Q: The target is bL21, a protein of the large ribosomal subunit from Corynebacterium aurimucosum.

Its sequence, possibly a single domain, is: MYAIVKTGGKQYKVAEGDLVKVEKIEGEPGSSVALTPVLLVDGATVKSKAADLEKVSVSAEIVEQGKGPKIDILKYKNKTGYKRRLGHRQPVTTLKITGIK

The starting antibody Fv is: VH: EVKLQQSGAELVKPGASVKLSCTASGFIVTKYPIHWVKQRPGQGLEWIGRIYSEYDNIKYDPKFQGKATITVDMYSNIAYLRLTSLTSEDTAVYYCGRRTAPTGLDLWGAGTTVTVSS VL: DIELTQSPSSVPVTLGESVSISCRSSTSLVKPLVEIQLYWFLQRPGQSPQLLIYYASNRASGVSDRFSGSGSGTDFTLRISRVEAGDFGVYYCLQTSYAPYTFGSGTKLEIK

Computed backbone of the complex, before any changes:
């Protein structure tokens, strides 16, 4: 069984026990997080409609607060050579998926 | 059976150090946050800190930085609390607890009484 | 540091009565996407704490439905209906939304 969850504008495929690095969620390590499912796959069963997903619960635990790899943020107009380097590292949260029900 | 077994009472002199143990049974101690809590005689509960060994995540209340050190031995499945430079203010019962998602601190040891006598 | 103020500090109760215990946080415990990290414990005389309520309102496994938690933000309440002999002791709230984690000042439930 797995789910697709959406958080921070991105989607992630998750199963119970997975470690997933996501956009920062404010919270102490050990805090519980409710993730929003957009798809559930349980064997041959697939739930994708919002009404069916309202009954689906995806839970996770924050295990680490950190920063992602250093990136150069490019300020584009049509990707033609303007860029501004910001030395940016995205704040990330490591989640352990504790249940999908 | 899932439990936390704490070491026996300690009678210690001021200025000494003591190391309290909290033995996990029925689960792997590194897989869960282990918390330490202090309770002075007749007083409330005070959080000392926690260790989540699998992720190298250790946190202390600033009041206990330098006083307390929390460690884990994964081979013996024991969490430890070391207290240094003991004073009469360190006389208390010390509890260990396991945090279990989603319920929180649902498993507690029976506590270890530390008495610091002059 | 987050201060949790409990009231009353002590309450005498007759067996069979209902009682409410308050826990007030110095700051809101609400965080986006995160369950409210507010817990209730009972410590009976000579015993370690026992978890009663997690996430402000959920009963822990094996806890009687006579216990109920409510509240959000800064104000939280534990309600005990039909008080029994085993309910006497000191009740503590705990927050783990912000380190250092802090317990409330405690509320002693005692026989009237």
């Amino acid at each position: 069984m797995y789910a697709i969850v959406k958080t921070g504008g991105k989607q992630y495929k998750v199963a119970e026990g997975d470690l997933v690095k996501v956009e920062k969620i404010e919270g102490e390590p050990g805090s519980s997080v409710a993730l929003t499912p957009v798809l559930l796959v349980d064997g041959a069963t697939v739930k994708s409609k919002a009404a069916d997903l309202e009954k689906v619960s995806v839970s996770a635990e924050i295990v680490e607060q950190g920063k992602g790899p250093k990136i150069d943020i490019l300020k584009y107009k049509n990707k033609t050579g303007y860029k501004r380097r910001l030395g940016h590292r995205q704040p990330v949260t490591t989640l352990k998926i504790t249940g999908i029900k | 059976e899932v439990k936390l077994q704490q070491s026996g009472a300690e009678l210690v002199k001021p200025g000494a150090s003591v190391k309290l143990s909290c033995t996990a049974s029925g689960f792997i101690v590194t897989k869960y946050p282990i918390h330490w809590v202090k309770q002075r005689p007749g007083q409330g509960l005070e959080w000392i800190g926690r260790i989540y060994s699998e992720y190298d995540n250790i946190k202390y209340d600033p009041k206990f930085q330098g006083k307390a050190t929390i460690t884990v031995d994964m081979y013996s499945n024991i969490a430890y609390l070391r207290l240094t430079s003991l004073t009469s203010e360190d006389t208390a019962v010390y509890y260990c607890g396991r945090r279990t998602a989603p319920t929180g601190l649902d498993l507690w040891g029976a506590g270890t009484t530390v008495t610091v006598s002059s | 540091d987050i201060e949790l103020t409990q009231s009353p500090s002590s309450v005498p109760v007759t067996l069979g009565e209902s009682v409410s215990i308050s826990c007030r946080s110095s700051t809101s415990l609400v965080k986006p996407l995160v369950e409210i990290q507010l817990y209730w414990f009972l410590q009976r005389p000579g015993q370690s704490p026992q978890l009663l309520i997690y996430y402000a309102s959920n009963r822990a496994s094996g806890v009687s439905d006579r216990f109920s938690g409510s509240g959000s933000g800064t104000d939280f309440t534990l309600r005990i209906s039909r008080v029994e002999a085993g309910d006497f002791g000191v009740y503590y709230c705990l927050q783990t939304s912000y380190a250092p984690y802090t317990f409330g000042s405690g509320t002693k439930l005692e026989i009237k």

Where does it sit on the target?

A: It covers the loop from I25 to P29, the following strand through A34, and a hydrophobic patch at L19 and V63. All structures and binding effects here come from computation, not measurement. H: and L: mark the antibody's heavy and light chains, each numbered sequentially, and unprefixed residues are the target's. Each variant is compared with the parent sequence, the best design so far.

Q: What happens with H:Y55R and L:L33Y?

A: H:Y55 in CDR-H2 rests on L19 and V63, while L:L33 in CDR-L1 meets I25 and forms a backbone hydrogen bond with A34. The variant ranks worse. Its placement is too uncertain to show why.

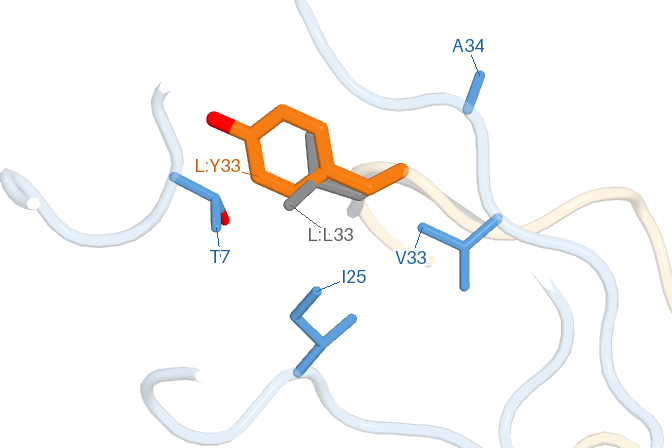
L:L33Y near I25 and A34, with the old side chain gray, the new one orange and target residues blue. Here and below, any dashes link polar atoms that lie close in one sampled model; the text follows the consensus of the predictions, so the two can differ.

Q: And H:P33E with L:V34L?

A: H:P33 grazes E61, and L:V34 brushes I25, E26 and S31 through V33. Predicted binding is weaker. No reliable arrangement emerges, so the cause stays open.

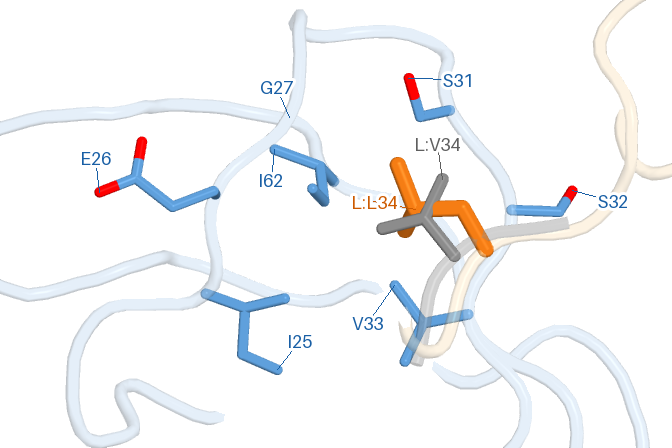
L:V34L beside I25, E26, S31 and V33.

Q: What about H:P33R, H:Y52D, H:Y55S and L:V34I together?

A: Both tyrosines lie against V63, H:Y55 also reaches L19, and the proline and valine make only glancing contacts. This variant comes out behind in the prediction. Its geometry is uncertain, but small polar residues probably cover a hydrophobic patch less well than rings do.

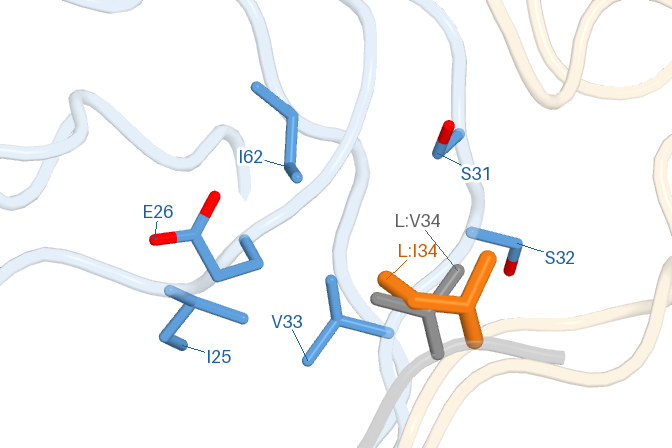
L:V34I near I25, S31, V33 and I62.

Q: What does H:Y55W do alone?

A: It replaces the ring over L19 and V63, and ranks about the same, so the parent sequence stays. Tryptophan keeps those contacts and extends to E64 and T94. There seems to be room for a larger ring, but no reward.

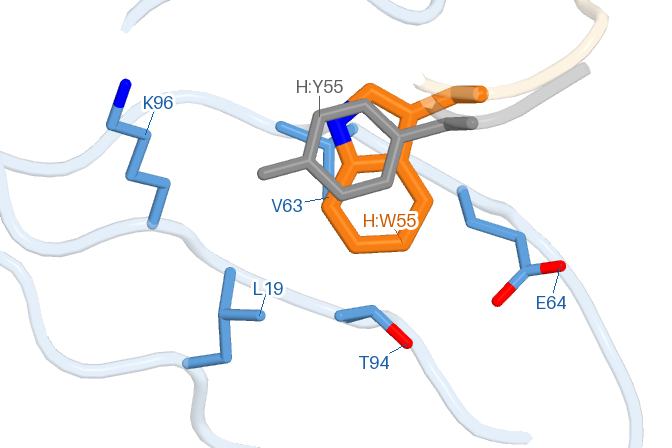
H:Y55W with L19, V63, E64 and T94.

Q: How do H:R99K and L:K31N fare?

A: H:R99 in CDR-H3 lies against G30 and hydrogen-bonds to its backbone, while L:K31 contacts E26. The pair is predicted to weaken binding. Lysine may not reproduce arginine's bonding geometry, though there is no dependable structure to check and either substitution could be responsible.

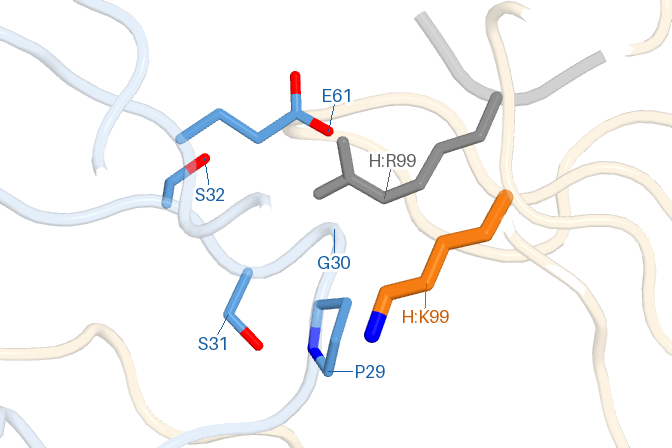
H:R99K near P29, G30 and S31.

Q: And H:Y52E with L:L33F?

A: The old side chains touch V63 and I25, respectively. The variant is inferior by the score. Its contacts cannot be assigned reliably, although a charged glutamate is plausibly a poor partner for V63.

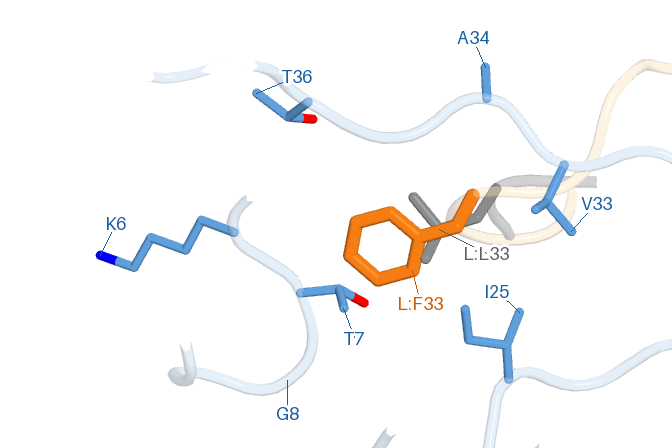
L:L33F near T7, I25 and A34.

Q: What about H:Y55F and L:K31Q?

A: The tyrosine covers L19 and V63, and the lysine leans on E26. This pair ranks better and becomes the parent sequence. H:F55 keeps the hydrophobic contacts, while L:Q31 only skims E26 and G27. The patch apparently needs no hydroxyl, but neither substitution can take sole credit.

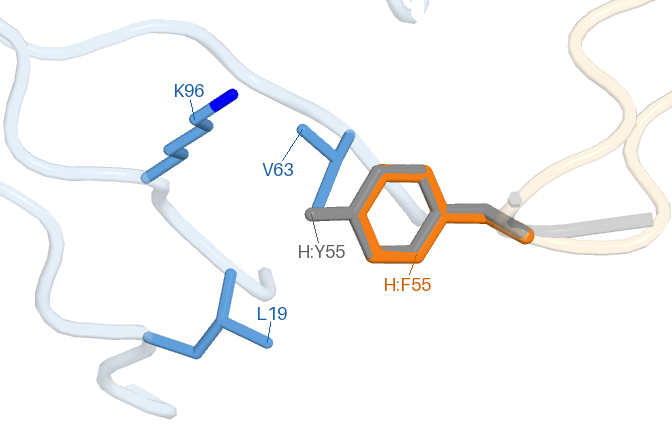
H:Y55F beside L19, V63 and K96.

Q: What does H:P33L do by itself?

A: This CDR-H1 proline only just reaches E61. The substitution is predicted to strengthen binding and is carried forward. Leucine lightly touches P29 and G30, and H:R50 replaces H:N57 against P29. The benefit may come from the way neighbouring residues settle around the target loop.

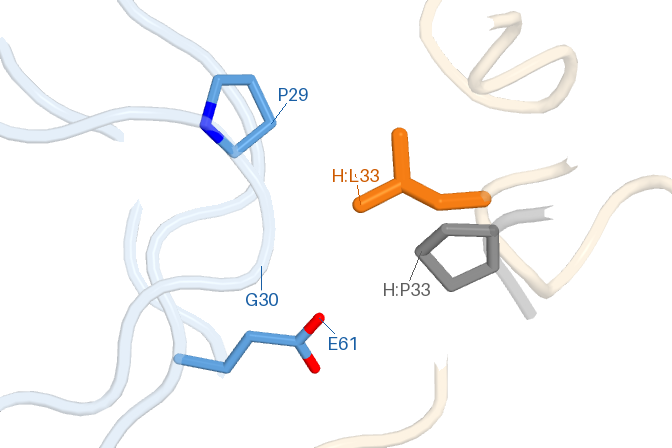
H:P33L near P29, G30 and E61.

Q: Suppose H:L33Y, H:R50L, H:F55V and L:Q37L are combined?

A: H:L33 brushes P29 and G30, while H:R50 contacts P29 and forms a salt bridge with E28. H:F55 covers L19 and V63, and L:Q37 meets S31. Predicted binding is far weaker. No trustworthy placement results, but removing both a charge partner and a hydrophobic ring is a likely cost.

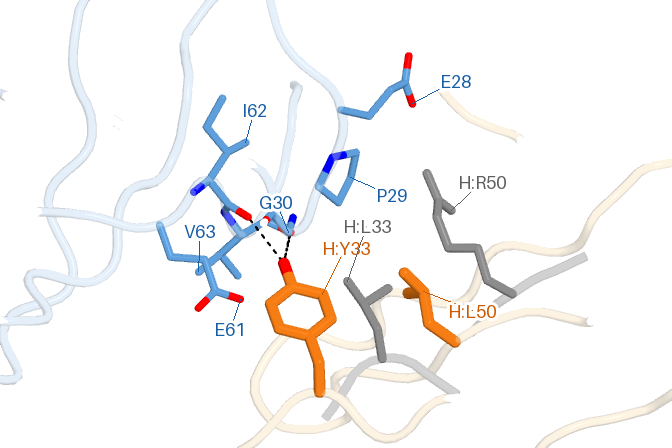
H:L33Y and H:R50L near E28, P29, G30 and E61.

Q: And L:T96R alone?

A: L:T96 in CDR-L3 makes faint contact with E28. The variant ranks worse. Arginine also only grazes E28, so here it seems to add bulk and charge without finding a bonding partner.

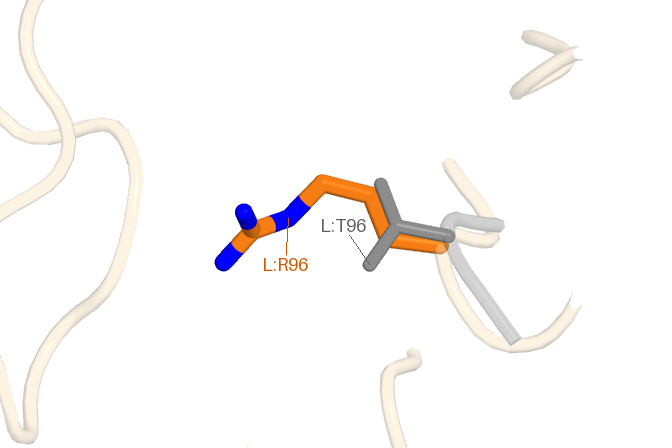
L:T96R, with no target residue close enough to draw.

Q: What follows from H:R99E with L:L33Y?

A: The arginine bonds to the G30 backbone, and the leucine engages I25 and A34. The pair comes out far behind in the prediction. The structure is doubtful, but a charged glutamate side chain cannot donate a hydrogen bond to a backbone carbonyl, which may contribute.

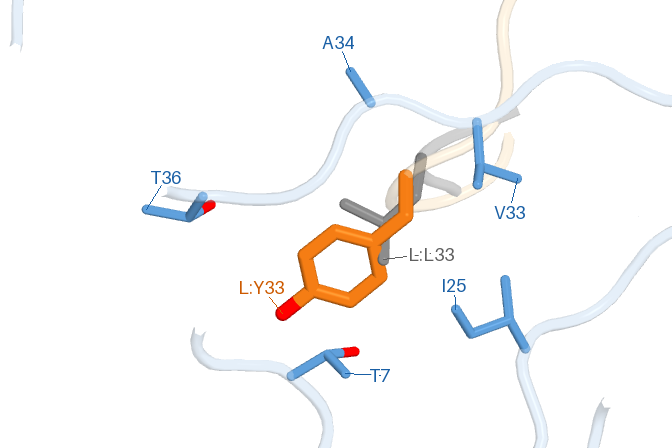
L:L33Y near T7, I25, A34 and T36.

Q: How about H:F55Y and L:P32G?

A: H:F55 sits on L19 and V63, while L:P32 just reaches I25. Together the substitutions are predicted to weaken binding. Tyrosine keeps the patch covered, but glycine has no lasting contact. L:V34 settles against S31, and L:L33 loses its backbone bond to A34. Glycine may loosen CDR-L1, though the restored hydroxyl could also matter.

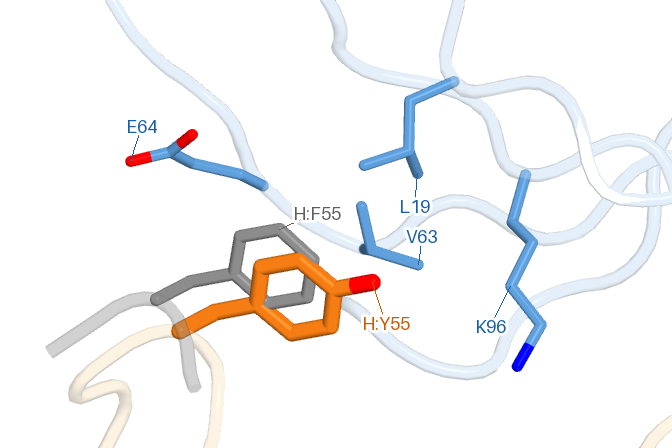
H:F55Y beside L19, V63 and E64.

Q: And H:R99Y with L:Q37L?

A: H:R99 hydrogen-bonds to G30, and L:Q37 rests against S31. This variant is far inferior by the score. Both replacements still touch those residues, but the G30 hydrogen bond is gone. Contact alone seems insufficient on this polar stretch.

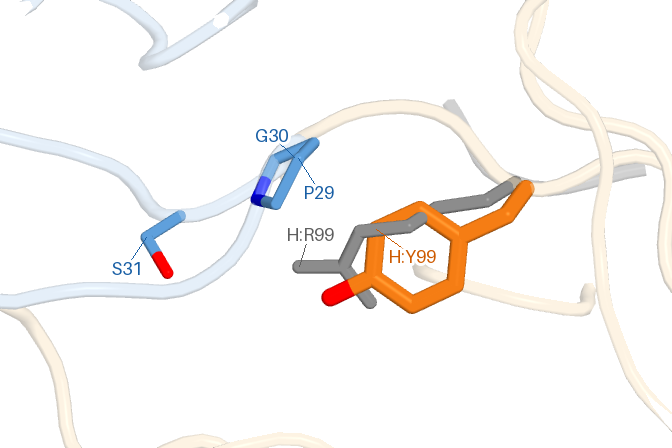
H:R99Y with P29, G30 and S31.

Q: What do H:Y52F and L:V34I do?

A: H:Y52 contacts V63, while L:V34 brushes I25, E26, S31 through V33, and I62. Predicted binding is weaker. Phenylalanine retains V63 and isoleucine fits against S31 and V33, so the contacts do not explain the loss.

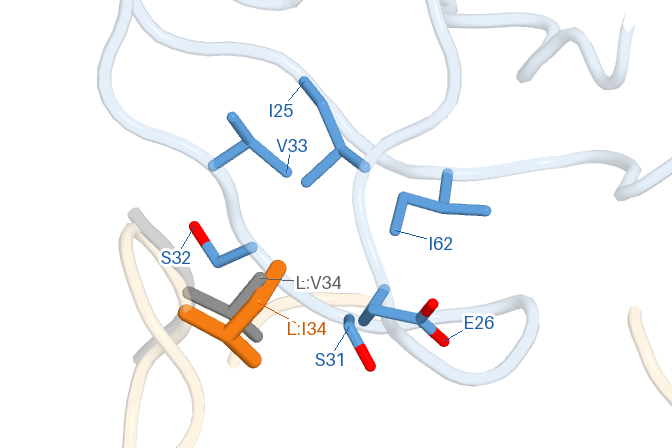
L:V34I among I25, S31, V33 and I62.

Q: What about H:Y52R, L:L33V, L:S97Y and L:Y98E?

A: H:Y52 meets V63, L:L33 engages I25 and A34, L:S97 skims E28, and L:Y98 hydrogen-bonds to E26. The combination ranks worse. H:R52 keeps V63 and gains a salt bridge with E61, but approaches the positive K96. L:V33 keeps the A34 bond without the I25 packing, while L:Y97 and L:E98 only brush E28. Repulsion and the lost I25 and E26 interactions may outweigh the new bridge.

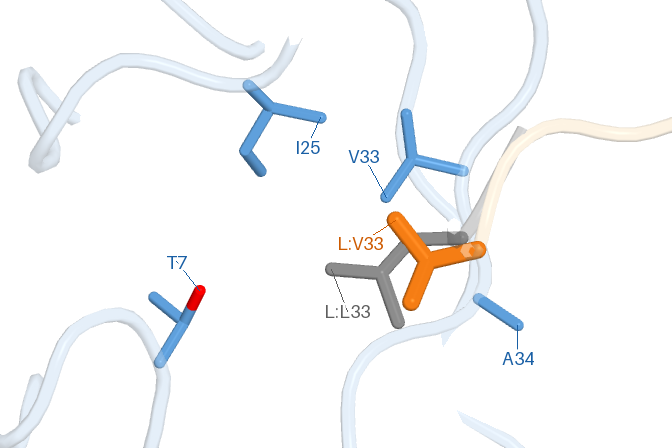
L:L33V near I25, V33 and A34.

Q: And H:L33I, H:R99I, L:S97Y and L:Y98H?

A: H:L33 lightly touches P29 and G30, as L:S97 does E28. H:R99 and L:Y98 hydrogen-bond to G30 and E26, respectively. The variant comes out behind in the prediction. H:I33 rests on P29, but H:I99 has no stable contact, and both light-chain replacements merely graze E28. Losing the hydrogen bonds is a plausible cause.

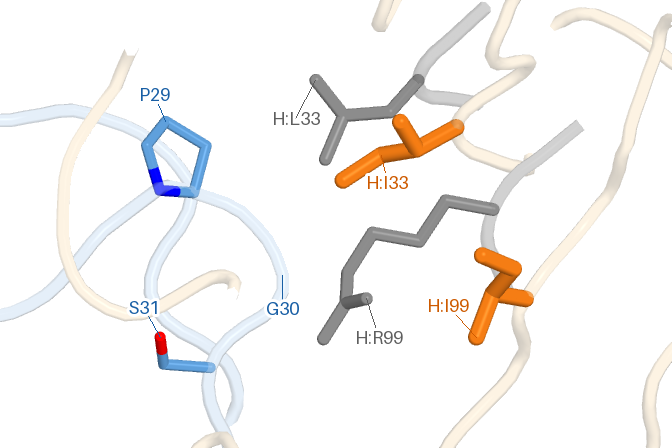
H:L33I and H:R99I near P29, G30 and S31.

Q: How do H:I34M, H:R99H, L:L33R and L:E35P fare?

A: H:I34 has no persistent target contact, and H:R99 bonds to G30. L:L33 touches I25 and pairs with the A34 backbone, while L:E35 pairs with that of S32. Predicted binding is stronger, making this the parent sequence.

Histidine preserves the G30 bond, and methionine remains off the interface. L:R33 keeps I25 and hydrogen-bonds to T7. L:P35 still touches S32, but proline has no backbone NH, and both backbone pairings disappear. Elsewhere, H:N57 bonds to the V63 backbone, L:V34 settles on S31, and L:Y55 loses its packing against S32. The new interactions may more than repay the losses, though no substitution is isolated.

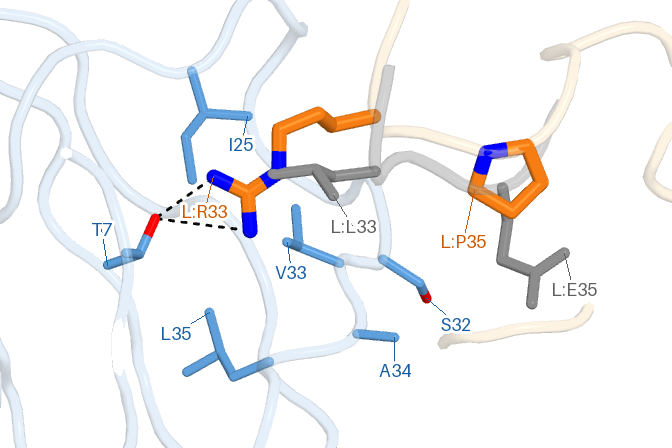
L:L33R and L:E35P with T7, I25, S32 and A34.

Q: What happens with H:P102E and L:T96R?

A: The proline makes slight contact with S32, as the threonine does with E28. The pair is superior by the score and is kept. H:E102 has no steady partner, but L:R96 hydrogen-bonds to S31 and the backbone of P29 and G30. H:L33 also closes onto P29, and H:A101 onto S32. Since L:T96R alone ranks worse in an earlier parent sequence, its fit probably depends on H:P102E, the intervening substitutions, or both.

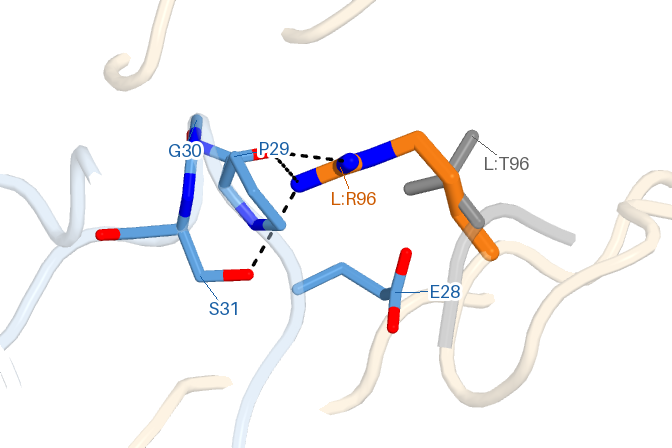
L:T96R with E28, P29, G30 and S31.

Q: Which design is best overall?

A: That last variant, which ranks far better than the start and has a confidently predicted interface. It carries H:P33L, H:I34M, H:Y55F, H:R99H, H:P102E, L:K31Q, L:L33R, L:E35P and L:T96R.

Its sequence is: VH: EVKLQQSGAELVKPGASVKLSCTASGFIVTKYLMHWVKQRPGQGLEWIGRIYSEFDNIKYDPKFQGKATITVDMYSNIAYLRLTSLTSEDTAVYYCGRHTAETGLDLWGAGTTVTVSS VL: DIELTQSPSSVPVTLGESVSISCRSSTSLVQPRVPIQLYWFLQRPGQSPQLLIYYASNRASGVSDRFSGSGSGTDFTLRISRVEAGDFGVYYCLQRSYAPYTFGSGTKLEIK

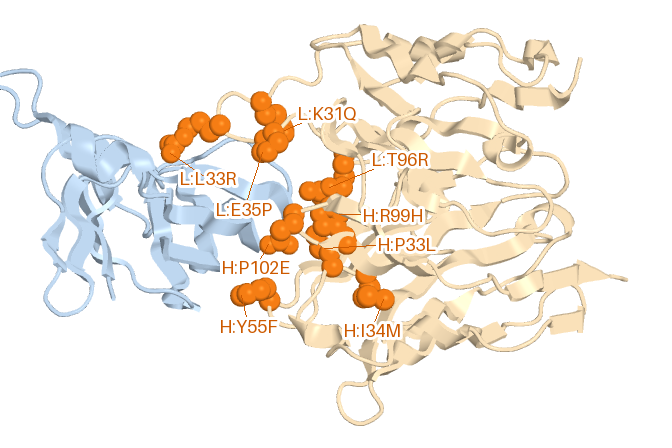
The whole final complex, with the target pale blue, the binder pale orange and side chains that differ from the start as orange spheres.

Q: So what does this target want from a binder?

A: The predictions favor hydrogen-bond donors facing the backbone around P29 and G30: histidine or arginine at H:99 and, in a suitable background, arginine at L:96. Nearby, they favor leucine at H:33 against P29, the positive H:R50 opposite E28, and tyrosines at L:98 and L:101 bonding to E26 and E28. Aromatic rings suit the hydrophobic patch, with H:F55 over L19 and V63, and H:Y52 touching V63 while bonding to E61. At L:33, arginine offers both length for I25 and a polar tip for T7.

The predictions disfavor variants that lose the G30 hydrogen bond or the E28 salt bridge, replace H:Y52, remove the ring at H:55, or place a ring at L:33 or leucine at L:37. Those cautions come from combined substitutions, so each is tentative for any single position.